# Swap by swap: a nanobody against an ABM domain protein

The target is an ABM domain-containing protein from Actinomycetota: MFMDKVTTTRDAAEDVWRESRLLDDPPDSLLALLSWEEDGQVTTVSVWESAADRGQVAADRMLPLFERGVLGERHGSPHPVETVRIYLRP

The starting nanobody, numbered sequentially like the target: QVQLQESGGGLVQPGGSLRLSCAASGDISSIDVLGWYRQSPGKQRELVATITDGGGTNHVYSVKGRFTISRENAKNAWYLQMNSLKPEDTGVYYCHAFFWDYGHSWGQGTQVTVSS

Structure prediction before any mutation:
């Protein structure tokens, strides 16, 4: 499993979710996605079967939106993953 | 922010080969998509090839069979092997790192000129 934590502006997070269809049509490799607002920003934790699977979704869904100018310049603030105990049933 | 530096551009005759290299200032194993773009005179920058951290590759139709993208995580580098070069391949080639969570980074560009 691969886990990442990212903090972005609300607008950036909503653009990604709407345009990538990550929530509407989640890939099988996305095991969990938790998102909340804190300190005026949106924090998202995503859990993937692997980092390679997230990379493939980025190539398939995010890069085309970037190339067409649908997604603006992104300034996410990734944080080091702390030790987190997560139990997910397949 | 990852800094990228291209090398390997130059002047070559039609039918020749070049290998472009992109060196990154940091670990590339977490970059979602590594890429090469090019910009021909008077045109917009266009995608040439991509490679994911899982090793999946994609090449635009005009370069399929002639260009091959590859990566070396241990060297924080990726490459574009360009064979059977044609005059229409002339342009400035840029490497690109894409982090859908972190934004992106461009290299400075390296000139590739294919002419007699």
């Amino acid at each position: 499993m691969f886990m990442d934590k990212v903090t972005t502006t609300r607008d950036a997070a909503e653009d990604v979710w709407r345009e990538s269809r990550l929530l509407d049509d989640p890939p099988d490799s996305l095991l969990a996605l938790l998102s909340w607002e804190e300190d005026g920003q949106v924090t998202t934790v995503s859990v993937w079967e692997s980092a390679a699977d997230r990379g493939q979704v980025a190539a398939d869904r995010m890069l085309p939106l970037f190339e067409r100018g649908v997604l603006g310049e992104r300034h996410g603030s990734p944080h080091p993953v702390e030790t987190v105990r997560i139990y997910l049933r397949p | 922010q990852v800094q990228l530096q291209e090398s390997g551009g130059g002047l070559v005759q039609p039918g020749g080969s070049l290998r472009l290299s992109c060196a990154a200032s940091g670990d590339i194993s977490s970059i979602d998509v590594l890429g090469w773009y090019r910009q021909s005179p008077g045109k917009q920058r266009e995608l040439v090839a991509t490679i994911t951290d899982g090793g999946g590759t994609n090449h635009v139709y005009s370069v399929k069979g002639r260009f091959t993208i590859s990566r070396e995580n241990a060297k924080n580098a990726w490459y574009l092997q360009m064979n059977s070069l044609k005059p229409e391949d002339t342009g400035v080639y840029y490497c690109h790192a894409f982090f859908w969570d972190y934004g992106h980074s461009w290299g400075q560009g390296t000139q590739v000129t294919v002419s007699s």

All structures and binding effects here come from computation, not from measurement.

## CDR1 and CDR2 along the target helix

The binder's V33 rests on the target's A58 and A59, and its T52 on G55 and Q56. What do V33Q and T52S do there? This variant is predicted to bind far more weakly, with no reliable placement on the target. Glutamine may be too long and polar for the alanine patch, and serine lacks threonine's methyl group. The starting design remains the reference, the best so far.

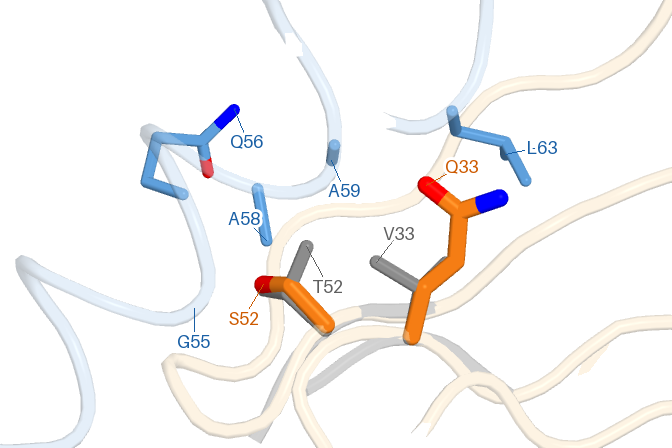
V33Q and T52S overlaid on the earlier pose near target G55, Q56, A58 and A59, with old side chains gray, new ones orange and target residues blue. Throughout, dashed lines are the polar contacts of just the one model drawn; only those that persist from model to model count as bonds in the text.

## CDR3 and its surroundings

In CDR3, D101 touches the target's V6, and H104 lies against its F66. How do D101S and H104T fare? They are expected to enhance affinity, and the variant becomes the reference. S101 hydrogen-bonds to the target's D4 and R54 and pairs backbones with G76, which the binder's Y102 now also touches. T104 keeps the F66 contact. Removing a negative charge near the target's D4 may help, though the swaps are not tested separately.

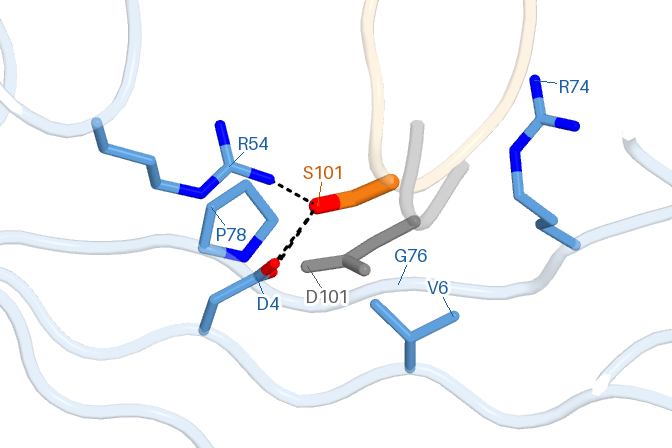
D101S beside target D4, V6, R54 and G76.

What if S101R replaces that hydrogen-bonding serine, while T50L alters a CDR2 residue that just grazes the target's L63? The predicted loss is large, and no dependable pose emerges. Arginine could be crowded here and repelled by the target's R54, although the leucine may contribute too.

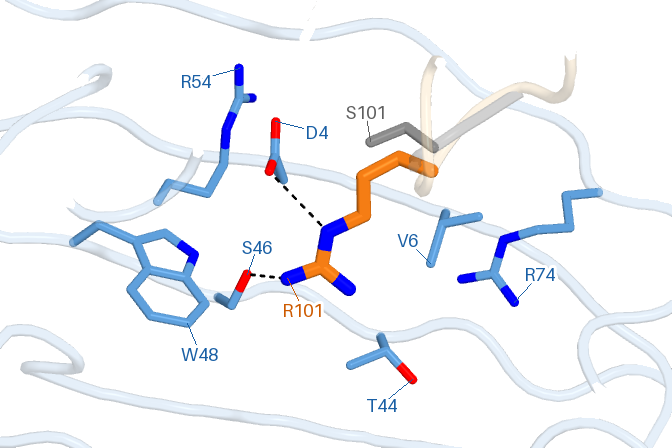
S101R near target D4, V6, R54 and R74.

The binder's F98 nestles among the target's M62, L63, F66 and L71, while its Y102 covers G76 and P78. Where do F98W and Y102D lead? They are predicted to weaken binding sharply. W98 keeps those neighbours and adds A58, but D102 finds no lasting partner, and the binder's V33, H96 and W100 lose touch with the target's A58, F66 and V57, respectively. The larger ring may push its surroundings apart.

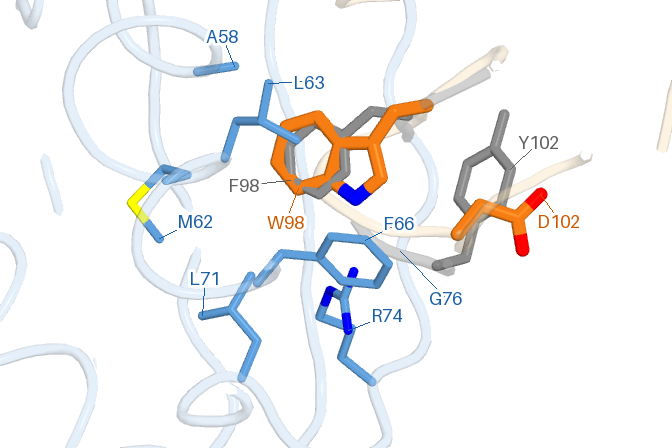
F98W and Y102D with target M62, L63, F66, L71 and G76.

The binder's W100 sits among the target's L22, W48, R54, V57, A58 and M62, with a backbone hydrogen bond to R74. What happens with W100Y, plus T104L at the contact with the target's F66? Affinity is expected to fall steeply, and the model cannot settle on a pose. Tyrosine may fill this mostly hydrophobic pocket less well, while leucine removes a hydroxyl at 104.

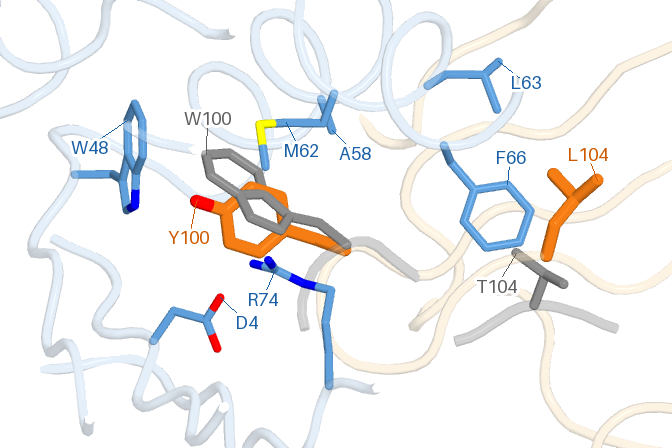
W100Y and T104L with target W48, A58, M62 and F66.

How about F98G and Y102F, at the rings lying on the target's M62–L71 patch and on G76 and P78, respectively? The result is a large predicted loss, with no trustworthy complex. Y102F removes only a hydroxyl, whereas F98G removes a whole hydrophobic side chain, making it the likelier culprit.

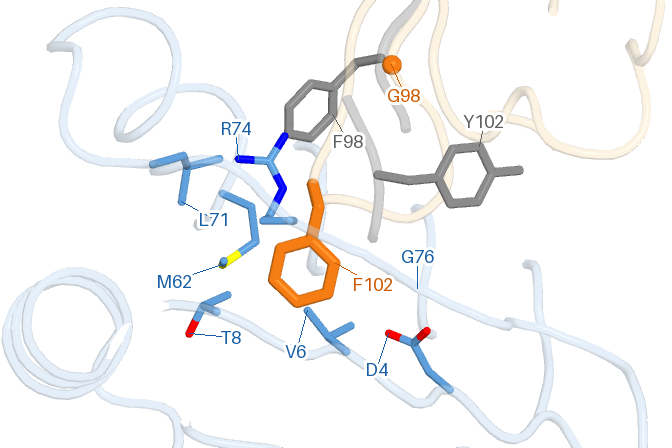
F98G and Y102F overlaid on the earlier pose near target M62, L71 and G76.

What comes of V33P, over the target's A58 and A59, together with W100L in the pocket beside its W48? This variant is predicted to bind much more weakly, and its position is uncertain. Proline may distort CDR1, and leucine, though hydrophobic, offers much less surface than tryptophan.

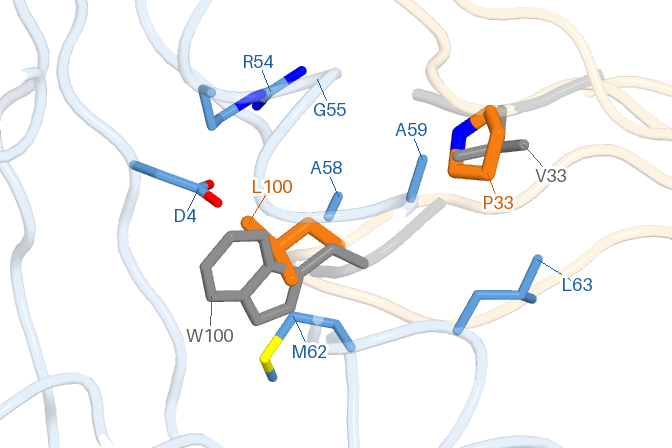
V33P and W100L near target R54, A58, A59 and M62.

## CDR2 at the start of the helix

The binder's D53 only brushes the target's A52, and its N58 has no consistent contact. Do D53N and N58S matter? They are predicted to strengthen binding, and both enter the reference. N53 hydrogen-bonds to the backbone of the target's A51, while S58 still has no stable partner. Unlike aspartate, asparagine can donate a hydrogen bond, a plausible but unproven source of the gain.

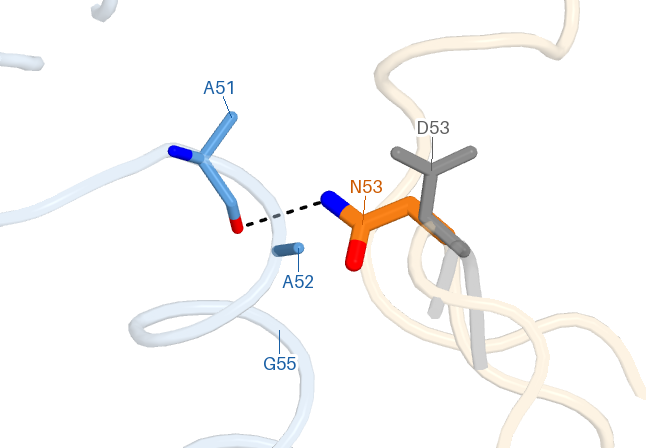
D53N beside target A51, A52 and G55.

## CDR3 along the target's 73–78 loop

The binder's F99 makes no lasting contact, while S101 bonds to the target's D4, R54 and G76. What do F99I and S101G bring? The variant is predicted to bind more tightly and takes over as the reference.

The serine's bonds go, but the backbones of binder residues 99, 101 and 102 now hydrogen-bond to the target's H75, and G101 pairs with its S77. The binder's F98 also reaches H75, and W100 gains a backbone bond to R54. Glycine's flexibility and isoleucine's taste for extended backbones may together let the two loops lie closer.

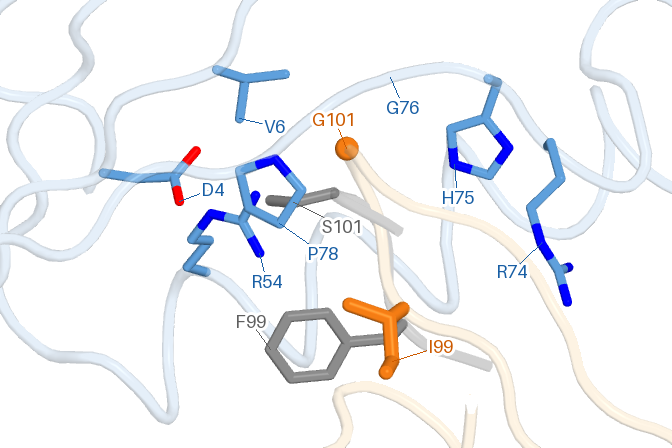
F99I and S101G near target R54, H75, G76 and P78.

With G101 bonded to the target's H75 and S77, and the binder's G54 skimming its A52, what follows from G54D and G101L? They are expected to reduce affinity greatly. D54 meets the target's A52, and L101 reaches its V6 and V16. However, the backbone bonds from 99 and 101 vanish, as does the binder's T52 contact with the helix. New hydrophobic contacts seem a poor trade for the loop pairing.

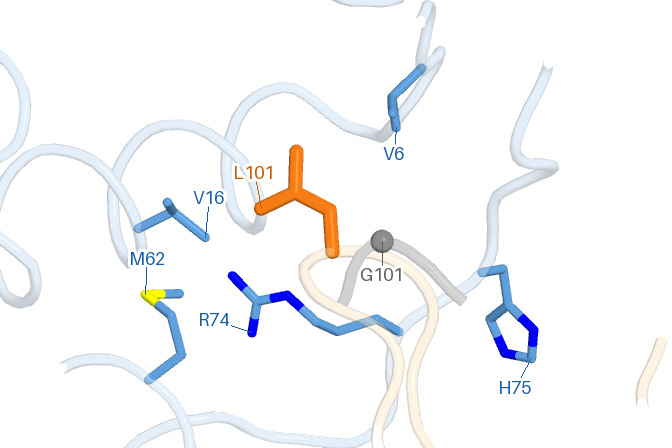
G101L with target V6, V16 and H75.

What about W100I in the pocket by the target's W48, alongside G103K at a glycine that lightly touches its E73, R74 and H75? A large loss is predicted, with no convincing pose. Isoleucine probably underfills the pocket, and lysine may crowd the target's loop.

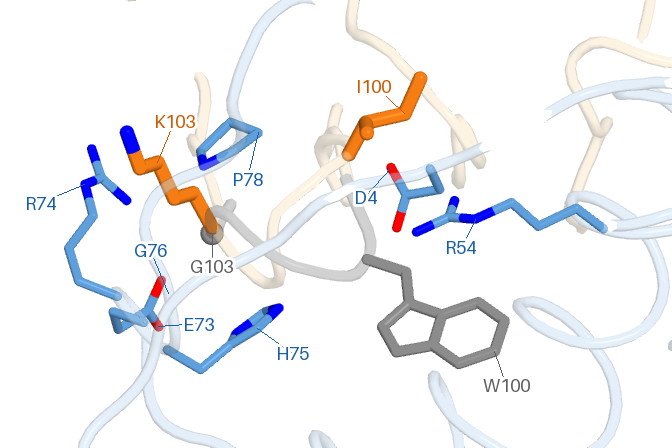
W100I and G103K overlaid on the earlier pose near target R54, E73, R74 and H75.

The binder's H96 leans on the target's F66, and W100 still occupies its pocket. How does the interface respond to H96I and W100G? The variant is predicted to bind far more weakly, and the pose moves. I96 stays on F66, but G100 merely skims the target's D4, V6, R54 and P78, and the binder's F98 and I99 let go of H75. This suggests that the tryptophan helps position the whole loop.

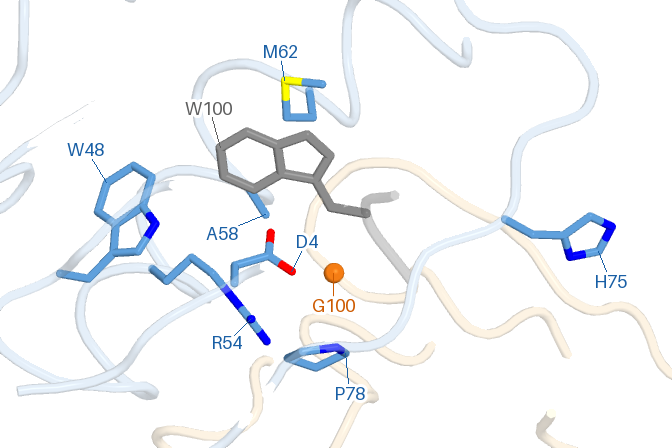
W100G near target W48, R54, A58 and M62.

The binder's I99 and Y102 both bond to the target's H75 through their backbones, and Y102 also pairs with G76 and covers P78. What is the effect of I99L and Y102K? They are predicted to weaken binding substantially. K102 retains H75 and P78 but loses G76, and L99 hardly reaches H75. The binder's G101 also loses its bond to S77, and T104 loses bonds to E73 and R74. Side chains evidently can matter even where the backbone does the bonding, perhaps by setting the loop's shape.

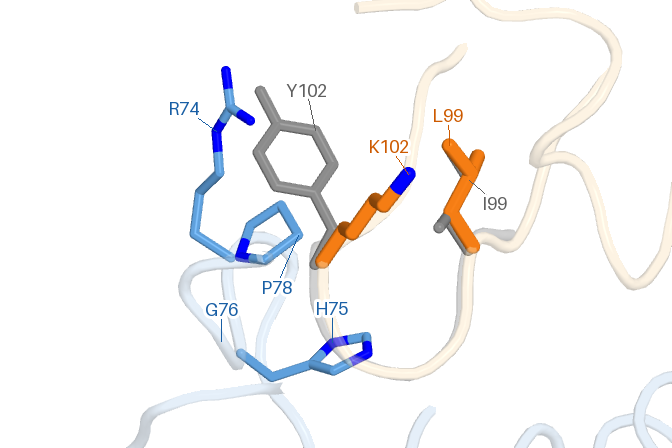
I99L and Y102K along target R74, H75, G76 and P78.

By now the binder's F98 spans the target's M62, L63, F66, L71 and H75, and T104 touches F66 and hydrogen-bonds to E73 and R74. Where do F98L and T104H leave things? Affinity is expected to drop, though less steeply than in the other losses. L98 no longer reaches L71 or H75, and H104 keeps only F66. Leucine probably preserves part of the ring's role, while histidine seems unable to reproduce threonine's bonding.

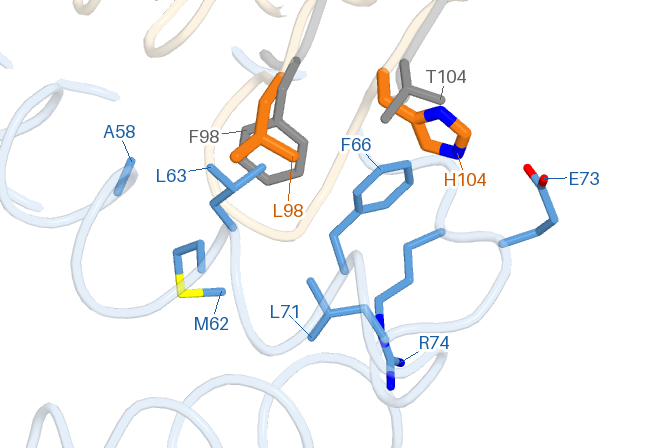
F98L and T104H with target M62, F66, L71, E73 and R74.

## The helix and loop together

How do T52K and G101Y play out, where the threonine lies on the target's G55 and Q56 and the glycine bonds to its H75 and S77? The variant is predicted to bind much more weakly and has no well-defined pose. Lysine may fit poorly against the helix, and tyrosine, like arginine and leucine before it, may be too bulky for 101.

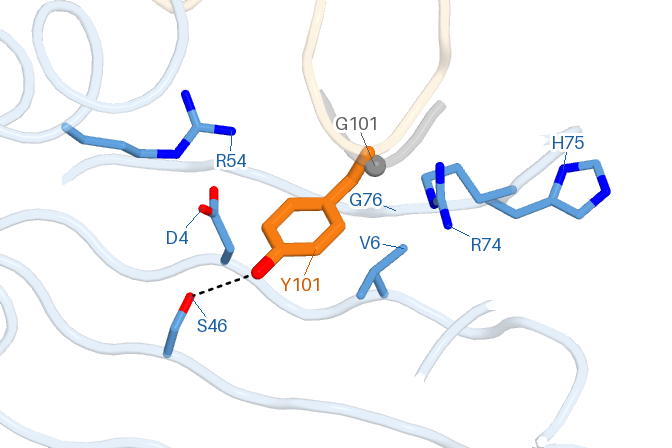
G101Y near target D4, V6, R54 and H75.

And V33L with Y102H, at the valine on the target's A58 and A59 and the tyrosine along its H75, G76 and P78? The predicted loss is large, again without a credible pose. Leucine may overfill the valine's place, and histidine may cover the proline less well, but there are no dependable contacts to explain the result.

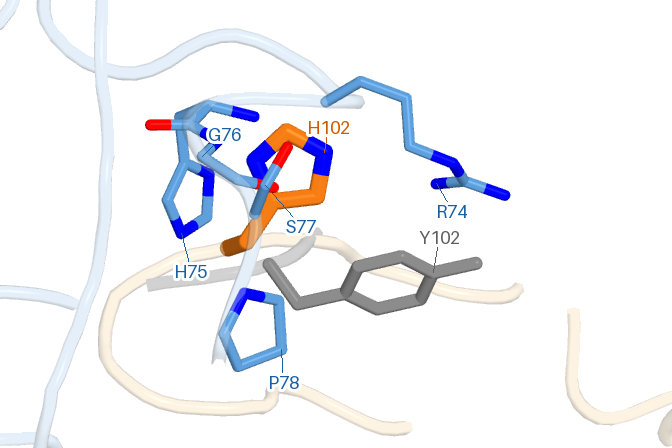
Y102H overlaid on the earlier pose beside target H75, G76 and P78.

## What this target wants from a binder

The best design carries D53N, N58S, F99I, D101G (by way of serine) and H104T. It has a confidently modelled interface and is predicted to bind far more tightly than the start.

Its sequence: QVQLQESGGGLVQPGGSLRLSCAASGDISSIDVLGWYRQSPGKQRELVATITNGGGTSHVYSVKGRFTISRENAKNAWYLQMNSLKPEDTGVYYCHAFIWGYGTSWGQGTQVTVSS

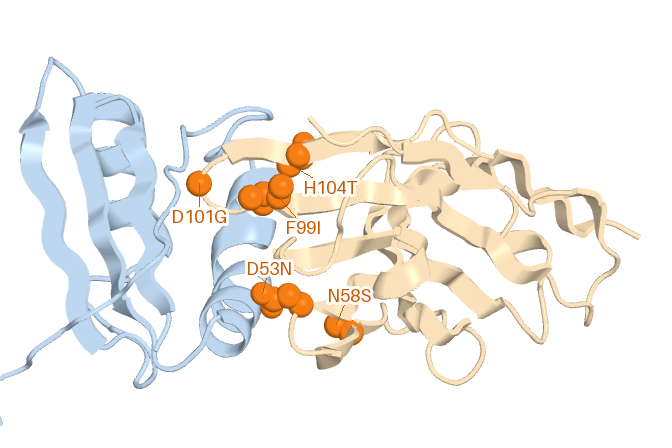
The final complex, with the target pale blue, the binder pale orange and side chains that differ from the start as orange spheres.

Because every variant pairs two swaps, single-position preferences remain inferences. The predictions favor two aromatic anchors on the binder: W100 in the pocket around the target's L22, W48 and M62, and F98 on its M62, L63, F66 and L71. They also favor a CDR3 that hydrogen-bonds along the target's 73–78 loop, with isoleucine at 99, glycine at 101, tyrosine at 102 and threonine at 104.

Against the helix, they favor compact V33 and T52 on the binder, and neutral N53 to reach the target's A51 backbone. The binder's D32 salt bridge to the target's R54, Y37 hydrogen bond to E67 and W106 contact with F66 are present at both start and finish, though never varied.

The predictions argue against shrinking W100, resizing F98, replacing V33 or Y102, and putting bulk at 101. Extra hydrophobic contact appears to be worth little here if it costs the hydrogen bonds to the target's loop.